Biochemist: The target is pyridoxamine 5'-phosphate oxidase putative domain-containing protein: MPQMIIPDELKKIFEKVDSVVFETAGKEGNQNAVQVFWKKVLNDKTVLLIGDFTKLNEKDLIEDRDVRISYWDPEEEKGYQIKGIGRYHTDGSIYEVGRRIMISKSKKPDSAPEGVIEVIVTGIYIMRPGPCYYRR

The starting antibody Fv, numbered sequentially along each chain, is: VH: QVQLVQSGAEVKKPGASVKVSCKASGYNFADYYYNWVRQAPGQGLEWMGWIHPYSGLTNYAQKVQGRVTMTADTSTSTAYMDLRSLRSDDTAVYYCAREDVVTGINGMDVWGQGTTVTVSS VL: DIVMTQTPLSLSVTPGQPASISCKSSQSLLDKKGKTRLYWYLQKPGQPPQLLIYKASNRASGVPDRFSGSGSGTDFTLKISRVEAEDVGIYYCMQGLSLPHTFGQGTKVEIK

Predicted structure:
């Protein structure tokens, strides 16, 4: 799928929310998902997720490269889903970007993430509440 | 040949600005970090900040925060350091240095020749 | 800021003899992935600095095996097994764990 440019509004919301949910589309039924608190818009087409992804099946990170990121902005009452191609880094240039983001925001200078997921965005979906949502 | 070539020496008055260039050759410019390190006459090394051209991310030392801007032009493989509101204690040799985050060394393995900036009234 | 303290600040060595430089950090340089973010640079007279040792103990490309780095946590040592005339200059340790990155004061090595 071709890359797409992330609209400025969505970049702002992505940076504003406290956390996002990262999902892979694994072969074993229900997709593995993890809550991610350290994130960054890298550029117009790419976001980074920084954290511990060892709970996810490593094969799903390598073989199933299609990934999803979901988040909710309660102030605007909008849900967002980003689809993309995930690249998992445990060292190298992109990993170091993630580590430096973590140490710049953390009070612990020795912090180091287990890994960094580079997500090249291929789709953006906006979800609005319907009648069912008022029930929660 | 892997190298960094910096722009020539500058003489400035207090309150002026200086922009030092650092042109890379012999490798893929955008994949590395570029640190700026200065050395006042007879003094040690002082880290000023870095830029990562691929991401556009920067980080500046607090002592120069608000007065420095670091940029990169990937089309010309050139990093820049712009220091504004110059003071006499900004007199130093300014180095750019490539940080090898690609192979995981994370050290400054290639340095420019240095650019002497003199600030005097 | 992490403070880096070098000793001695000056060292005069007879050619062919060993030299040892100490670097101490105000806090551990070990990150949570087990990497020690400590670096050694040599600045020869009239030259920019050059990388000698990365991550405490690894020689950079082209660095002679007479140079070795050791230590962990907060205490680090650079050793030159046999000092040669070309080793003259100022040696700096640097921490790359936290921002800002910080250097030691430098150790000037001279030949007697």
């Amino acid at each position: 799928m071709p890359q797409m440019i992330i609209p400025d509004e969505l970049k702002k919301i992505f940076e504003k929310v406290d956390s996002v949910v990262f999902e892979t589309a694994g072969k074993e039924g229900n997709q593995n998902a993890v809550q991610v608190f350290w994130k960054k818009v890298l550029n117009d087409k790419t976001v980074l997720l920084i954290g511990d992804f060892t709970k996810l099946n490593e094969k799903d990170l390598i073989e199933d490269r299609d990934v999803r990121i979901s988040y909710w902005d309660p102030e605007e009452e909008k849900g967002y889903q980003i689809k993309g191609i995930g690249r998992y880094h445990t060292d190298g240039s992109i990993y170091e970007v993630g580590r430096r983001i973590m140490i710049s925001k953390s009070k612990k200078p020795d912090s180091a993430p287990e890994g960094v997921i580079e997500v090249i965005v291929t789709g953006i979906y906006i979800m609005r509440p319907g009648p069912c949502y008022y029930r929660r | 040949q892997v190298q960094l070539v910096q722009s020539g020496a500058e003489v400035k008055k207090p309150g002026a600005s200086v922009k030092v260039s650092c042109k890379a050759s012999g490798y893929n410019f955008a994949d590395y970090y570029y640190n700026w390190v200065r050395q006042a006459p007879g003094q040690g090394l002082e880290w000023m900040g870095w830029i990562h051209p691929y991401s556009g991310l920067t980080n500046y030392a607090q002592k120069v925060q608000g007065r420095v801007t670091m940029t990169a032009d990937t089309s010309t493989s050139t990093a820049y350091m712009d220091l504004r509101s110059l003071r006499s204690d900004d007199t130093a040799v300014y180095y750019c240095a490539r940080e090898d985050v690609v192979t995981g060394i994370n050290g400054m393995d290639v340095w420019g020749q240095g650019t002497t900036v003199t600030v005097s009234s | 800021d992490i403070v880096m303290t070098q000793t001695p600040l000056s060292l005069s060595v007879t050619p062919g003899q060993p030299a040892s430089i100490s670097c101490k950090s105000s806090q551990s340089l070990l990150d949570k992935k087990g990497k020690t973010r400590l670096y050694w640079y040599l600045q020869k007279p009239g030259q920019p600095p050059q990388l000698l040792i990365y991550k405490a103990s690894n020689r950079a490309s082209g660095v002679p095996d007479r140079f070795s780095g050791s230590g962990s946590g907060t205490d680090f040592t650079l050793k030159i097994s046999r000092v040669e005339a070309e080793d003259v200059g100022i040696y700096y340790c640097m921490q790359g764990l936290s921002l800002p990155h910080t250097f030691g004061q430098g150790t000037k090595v001279e030949i007697k």

Structural biologist: Every structure and outcome here is a computed prediction, with nothing measured.

Biochemist: The first round puts valine in place of heavy-chain Glu99, which forms a salt bridge with target Arg100 and lies near the like-charged target Glu96. What is the expected effect?

Structural biologist: Binding is expected to diminish. Valine finds no lasting contact, and heavy-chain Tyr54 loses target Ile94 and Glu118. New contacts elsewhere apparently cannot make up for those and the salt bridge, so the starting design remains our baseline.

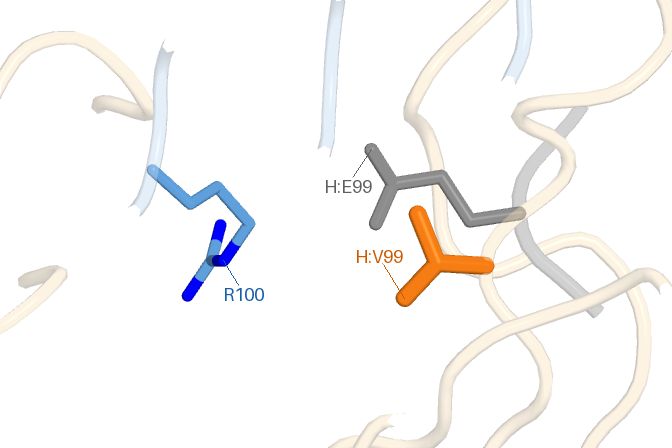
Valine (orange) in place of heavy-chain Glu99 (gray), with target Arg100 in blue. Only one of the repeated predictions is pictured each time, with dashes for its possible hydrogen bonds; a bond that most other predictions lack is treated as absent in the text.

Biochemist: Next is phenylalanine in place of heavy-chain Tyr33, which lies against target Glu96, Val97 and Arg100 and hydrogen-bonds to the Val97 backbone. Is the association less stable?

Structural biologist: No, it is predicted to be more stable, and this becomes the baseline. The ring keeps all three packing partners without the hydrogen bond. Perhaps that bond does not repay the cost of stripping water from the hydroxyl.

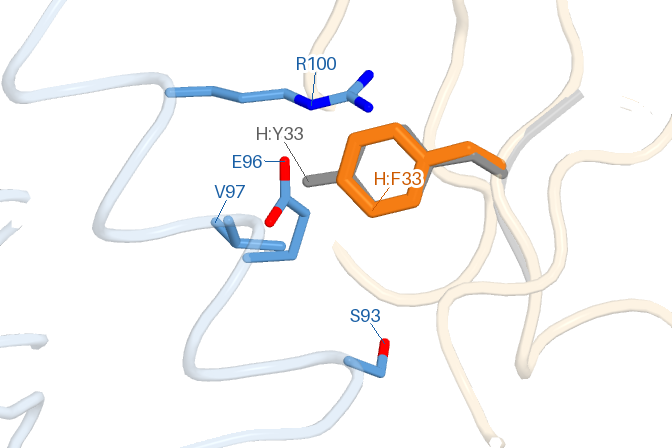
Phenylalanine in place of heavy-chain Tyr33, beside target Glu96, Val97 and Arg100.

Biochemist: Light-chain Leu97 touches target Pro109 and Asp110, and its backbone hydrogen-bonds to target Arg99. Does lysine in its place outperform the new baseline?

Structural biologist: No, they are predicted to perform alike, so leucine stays. Lysine keeps the backbone bond and forms a salt bridge with Asp110, but both it and light-chain Ser98 lose Pro109. The gain and loss may cancel.

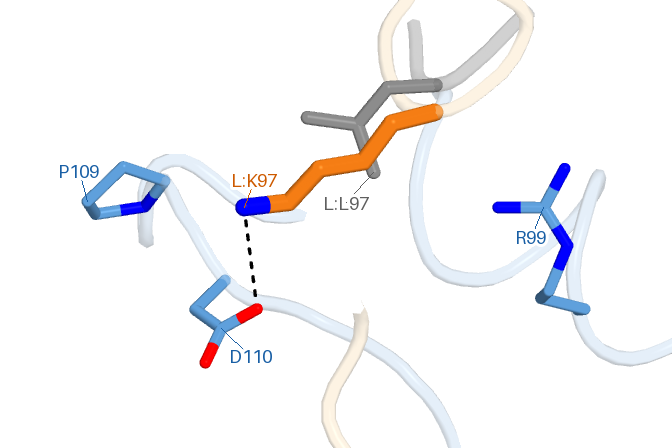
Lysine in place of light-chain Leu97, with target Arg99, Pro109 and Asp110.

Biochemist: What should lysine do in place of light-chain Asp31, which rests against target Ala112?

Structural biologist: It is expected to weaken binding. Lysine only grazes target Asp110, Ser111 and Ala112, and light-chain Lys33 loses its hydrogen bond to the target Thr90 backbone. A third consecutive lysine may unsettle this antibody loop by crowding positive charge.

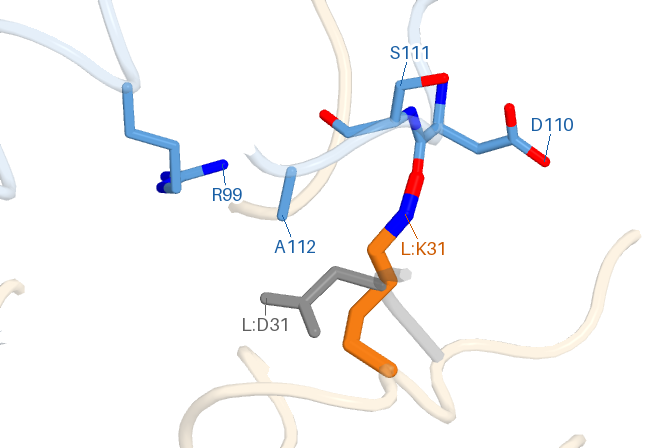
Lysine in place of light-chain Asp31, near target Asp110, Ser111 and Ala112.

Biochemist: Light-chain Arg37 makes a salt bridge with target Glu96 and leans on target Arg99, another positive residue. Does tryptophan in its place destabilize the complex?

Structural biologist: No, predicted stability is about the same, and arginine stays. Tryptophan still meets Arg99, while light-chain Lys33 gains a hydrogen bond to target Tyr95. Removing an attraction and a repulsion together plausibly evens out.

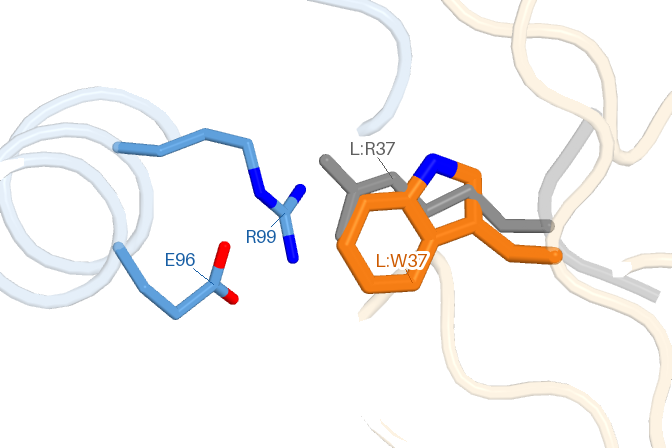
Tryptophan in place of light-chain Arg37, with target Glu96 and Arg99.

Biochemist: Light-chain Lys32 holds target Asp110 through a salt bridge and a backbone hydrogen bond, and also touches target Ser111. Does tyrosine in its place beat the baseline?

Structural biologist: No, it is predicted to underperform. Tyrosine settles against target Ala112 and gives up those interactions, suggesting that ring packing is a poor substitute for the polar hold on this target loop.

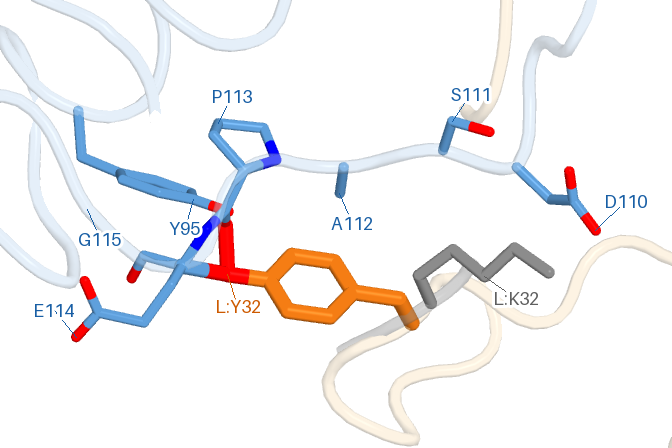
Tyrosine in place of light-chain Lys32, near target Asp110, Ser111 and Ala112.

Biochemist: What is expected from proline in place of light-chain Arg37, the neighbor of target Glu96 and Arg99?

Structural biologist: Weaker binding is expected. Proline makes no stable contact with the target. Since tryptophan also lacks the salt bridge, the likelier causes are the complete loss of contact or proline's constraint on the backbone.

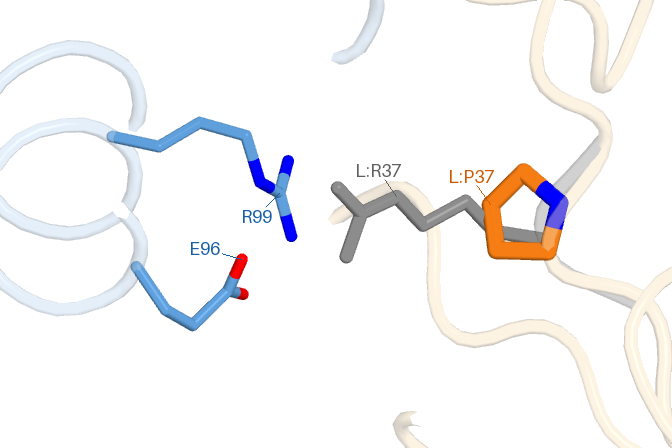
Proline in place of light-chain Arg37, with target Glu96 and Arg99.

Biochemist: And with histidine in place of that same Arg37, is the association less stable?

Structural biologist: No, computed stability is about level, so the baseline stands. Histidine just brushes target Arg99, which loses its bond to the light-chain Leu97 backbone. Heavy-chain Asn106 gains a hydrogen bond to target Glu96, possibly compensating.

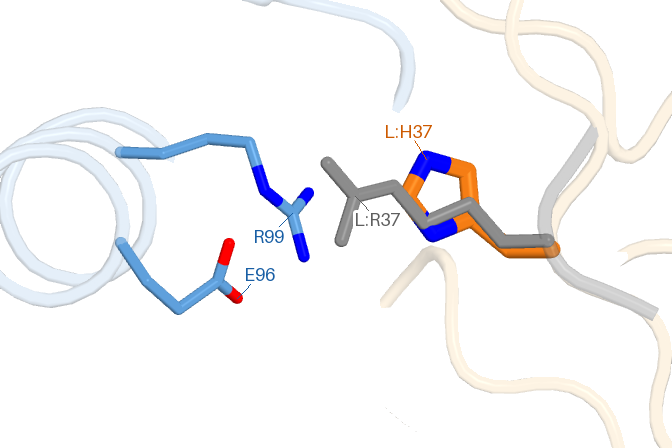
Histidine in place of light-chain Arg37, with target Glu96 and Arg99.

Biochemist: This round has arginine in place of heavy-chain Ser55, which touches target Leu42. Does it outperform the baseline?

Structural biologist: No, its predicted binding is worse. Arginine still touches Leu42, and light-chain Leu99 picks up target Ser104, so the contacts do not explain the decline. A long, charged side chain may be ill suited beside a hydrophobic leucine.

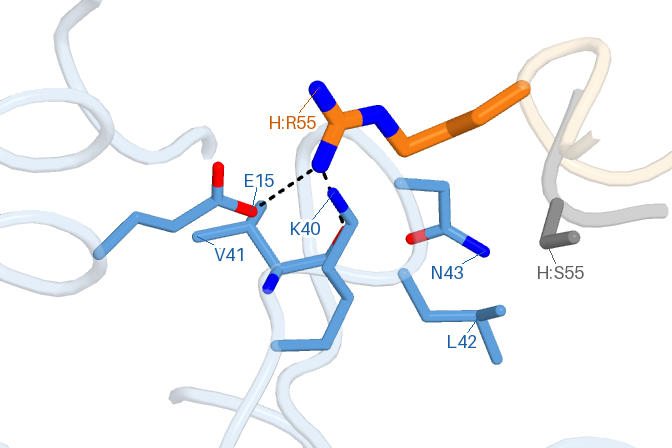
Arginine in place of heavy-chain Ser55 near target Lys40, Leu42 and Asn43, with the old binder overlaid on the new pose.

Biochemist: Heavy-chain Trp50 lies against target Arg100. How should isoleucine in its place affect binding?

Structural biologist: Essentially no effect is expected, and tryptophan stays. The smaller isoleucine scarcely reaches Arg100, which suggests that the large ring's contact contributes little.

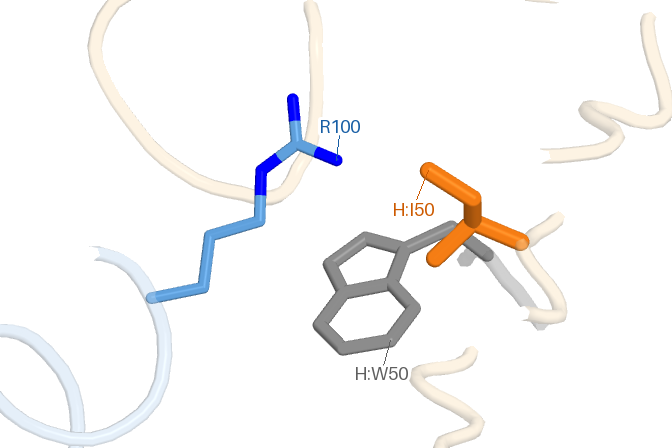
Isoleucine in place of heavy-chain Trp50, with target Arg100.

Biochemist: Now glutamate in place of heavy-chain Phe33, whose ring covers target Glu96, Val97 and Arg100. Is the complex less stable?

Structural biologist: Yes, it is predicted to be far less stable. Glutamate retains only Arg100. Despite new contacts elsewhere, heavy-chain Asp31 loses target Ser93 and heavy-chain Ser55 loses target Leu42. This patch of helix probably needs a broad nonpolar cover, and an acid near Glu96 may also be repelled.

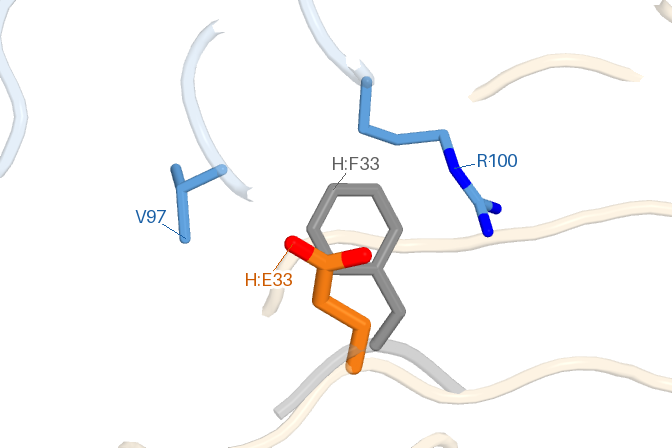
Glutamate in place of heavy-chain Phe33 near target Val97 and Arg100, with the old binder overlaid on the new pose.

Biochemist: Heavy-chain His52 hydrogen-bonds to target Ser93 and touches target Val97. Does tryptophan in its place do better than the baseline?

Structural biologist: No, their modelled binding is similar, so histidine stays. Tryptophan keeps Val97 and reaches target Leu42, while Ser93 loses its bonds to this position and heavy-chain Asp31. The extra hydrophobic packing seems to offset that loss.

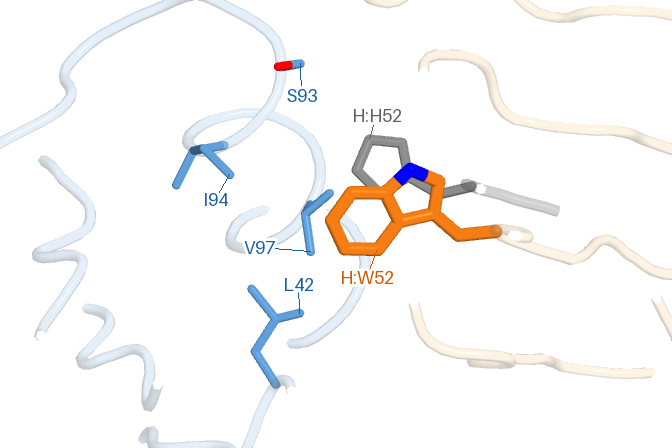
Tryptophan in place of heavy-chain His52, among target Leu42, Ser93 and Val97.

Biochemist: What about valine in place of the same His52, beside target Ser93 and Val97?

Structural biologist: That is expected to diminish binding. Valine keeps Val97, but the same two Ser93 bonds disappear, although heavy-chain Tyr54 forms a new one. Heavy-chain Phe33 also loses target Arg100. Valine is probably too small to compensate through packing.

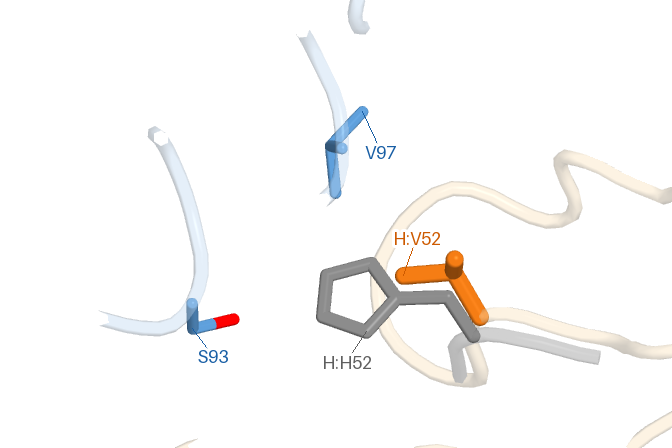
Valine in place of heavy-chain His52, with target Ser93 and Val97.

Biochemist: Does alanine in place of heavy-chain Ser55, against target Leu42, make the association less stable?

Structural biologist: No, it is predicted to become more stable, and this replacement joins Phe33 in the baseline. Alanine contacts both target Leu42 and Val97, and heavy-chain Tyr54 gains packing against target Glu118. A small nonpolar group likely fits these hydrophobic neighbors better than serine or arginine does.

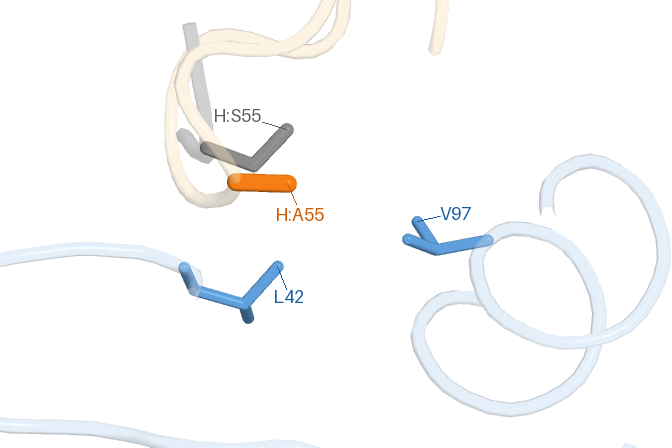
Alanine in place of heavy-chain Ser55, with target Leu42 and Val97.

Biochemist: In that baseline, light-chain Lys33 hydrogen-bonds to the backbone of target Thr90 and Glu114. Does arginine in its place outperform it?

Structural biologist: No, predicted binding is much the same, and lysine stays. Arginine keeps both bonds, adds others to target Tyr95 and the Pro113 backbone, and touches target Ala112. The added bonds may merely replace ones made with water.

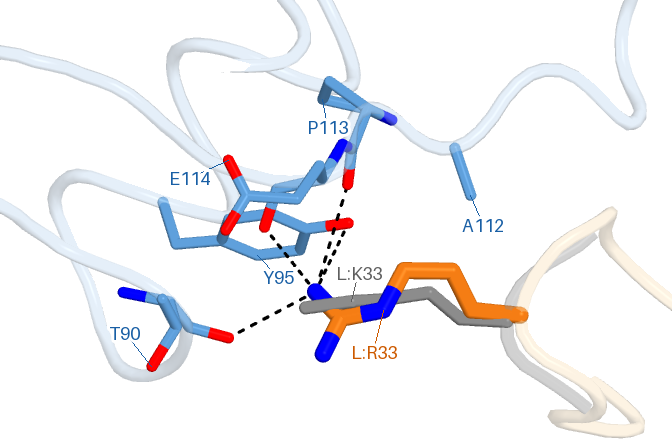
Arginine in place of light-chain Lys33, among target Thr90, Tyr95, Pro113 and Glu114.

Biochemist: What is the expected effect of alanine in place of light-chain Ser98, which sits against target Pro109?

Structural biologist: No real change is expected, so serine stays. Alanine preserves the contact, and light-chain Leu99 picks up target Ile103. The hydroxyl appears to matter little here.

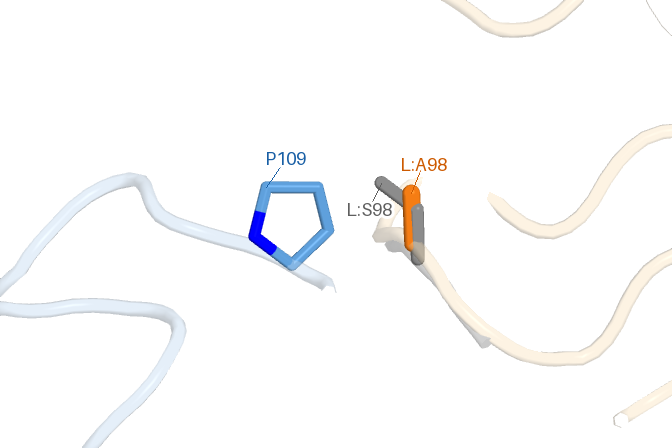
Alanine in place of light-chain Ser98, beside target Pro109.

Biochemist: Heavy-chain Asp31 hydrogen-bonds through its backbone to target Ser93. Does threonine in its place loosen the association?

Structural biologist: No, computed stability is about the same, and aspartate stays. The bond persists, presumably because it does not involve the side chain.

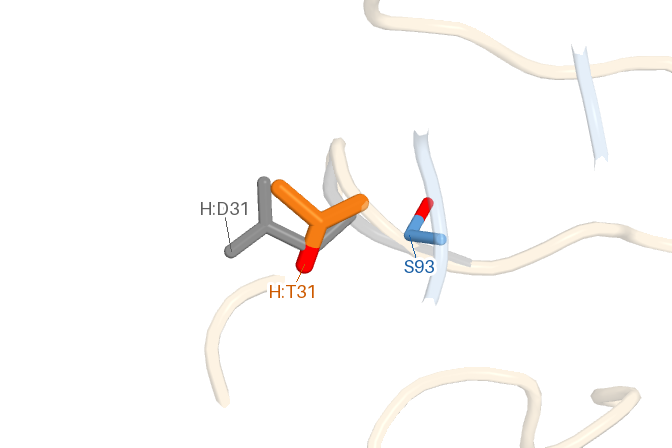
Threonine in place of heavy-chain Asp31, with target Ser93.

Biochemist: Which design comes out best overall?

Structural biologist: The one with phenylalanine in place of heavy-chain Tyr33 and alanine in place of heavy-chain Ser55. It is predicted to bind far better than the start, with a confidently modelled interface: VH: QVQLVQSGAEVKKPGASVKVSCKASGYNFADYFYNWVRQAPGQGLEWMGWIHPYAGLTNYAQKVQGRVTMTADTSTSTAYMDLRSLRSDDTAVYYCAREDVVTGINGMDVWGQGTTVTVSS VL: DIVMTQTPLSLSVTPGQPASISCKSSQSLLDKKGKTRLYWYLQKPGQPPQLLIYKASNRASGVPDRFSGSGSGTDFTLKISRVEAEDVGIYYCMQGLSLPHTFGQGTKVEIK

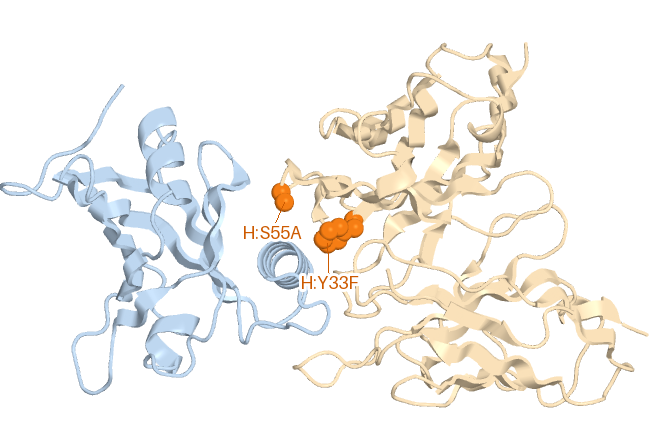
The final complex, with the target pale blue, the binder pale orange, and heavy-chain Phe33 and Ala55 as orange spheres.

Biochemist: So what does this target want from a binder?

Structural biologist: The predictions favor nonpolar packing around target Val97 and Leu42, from a plain aromatic ring at heavy-chain 33 and a small side chain at heavy-chain 55. Heavy-chain 52 suits either hydrogen-bonding histidine or bulky tryptophan. They also favor keeping two salt bridges, heavy-chain Glu99 to target Arg100 and light-chain Lys32 to target Asp110. Heavy-chain 31 and 50 and light-chain 33, 97 and 98 tolerate the replacements tried.

They disfavor an acid at heavy-chain 33 above all, along with arginine at heavy-chain 55, valine at heavy-chain 52, lysine at light-chain 31 and proline at the otherwise accommodating light-chain 37. Extra polar contacts alone bring no predicted advantage, whereas both gains come from removing a hydroxyl beside the target's hydrophobic patch.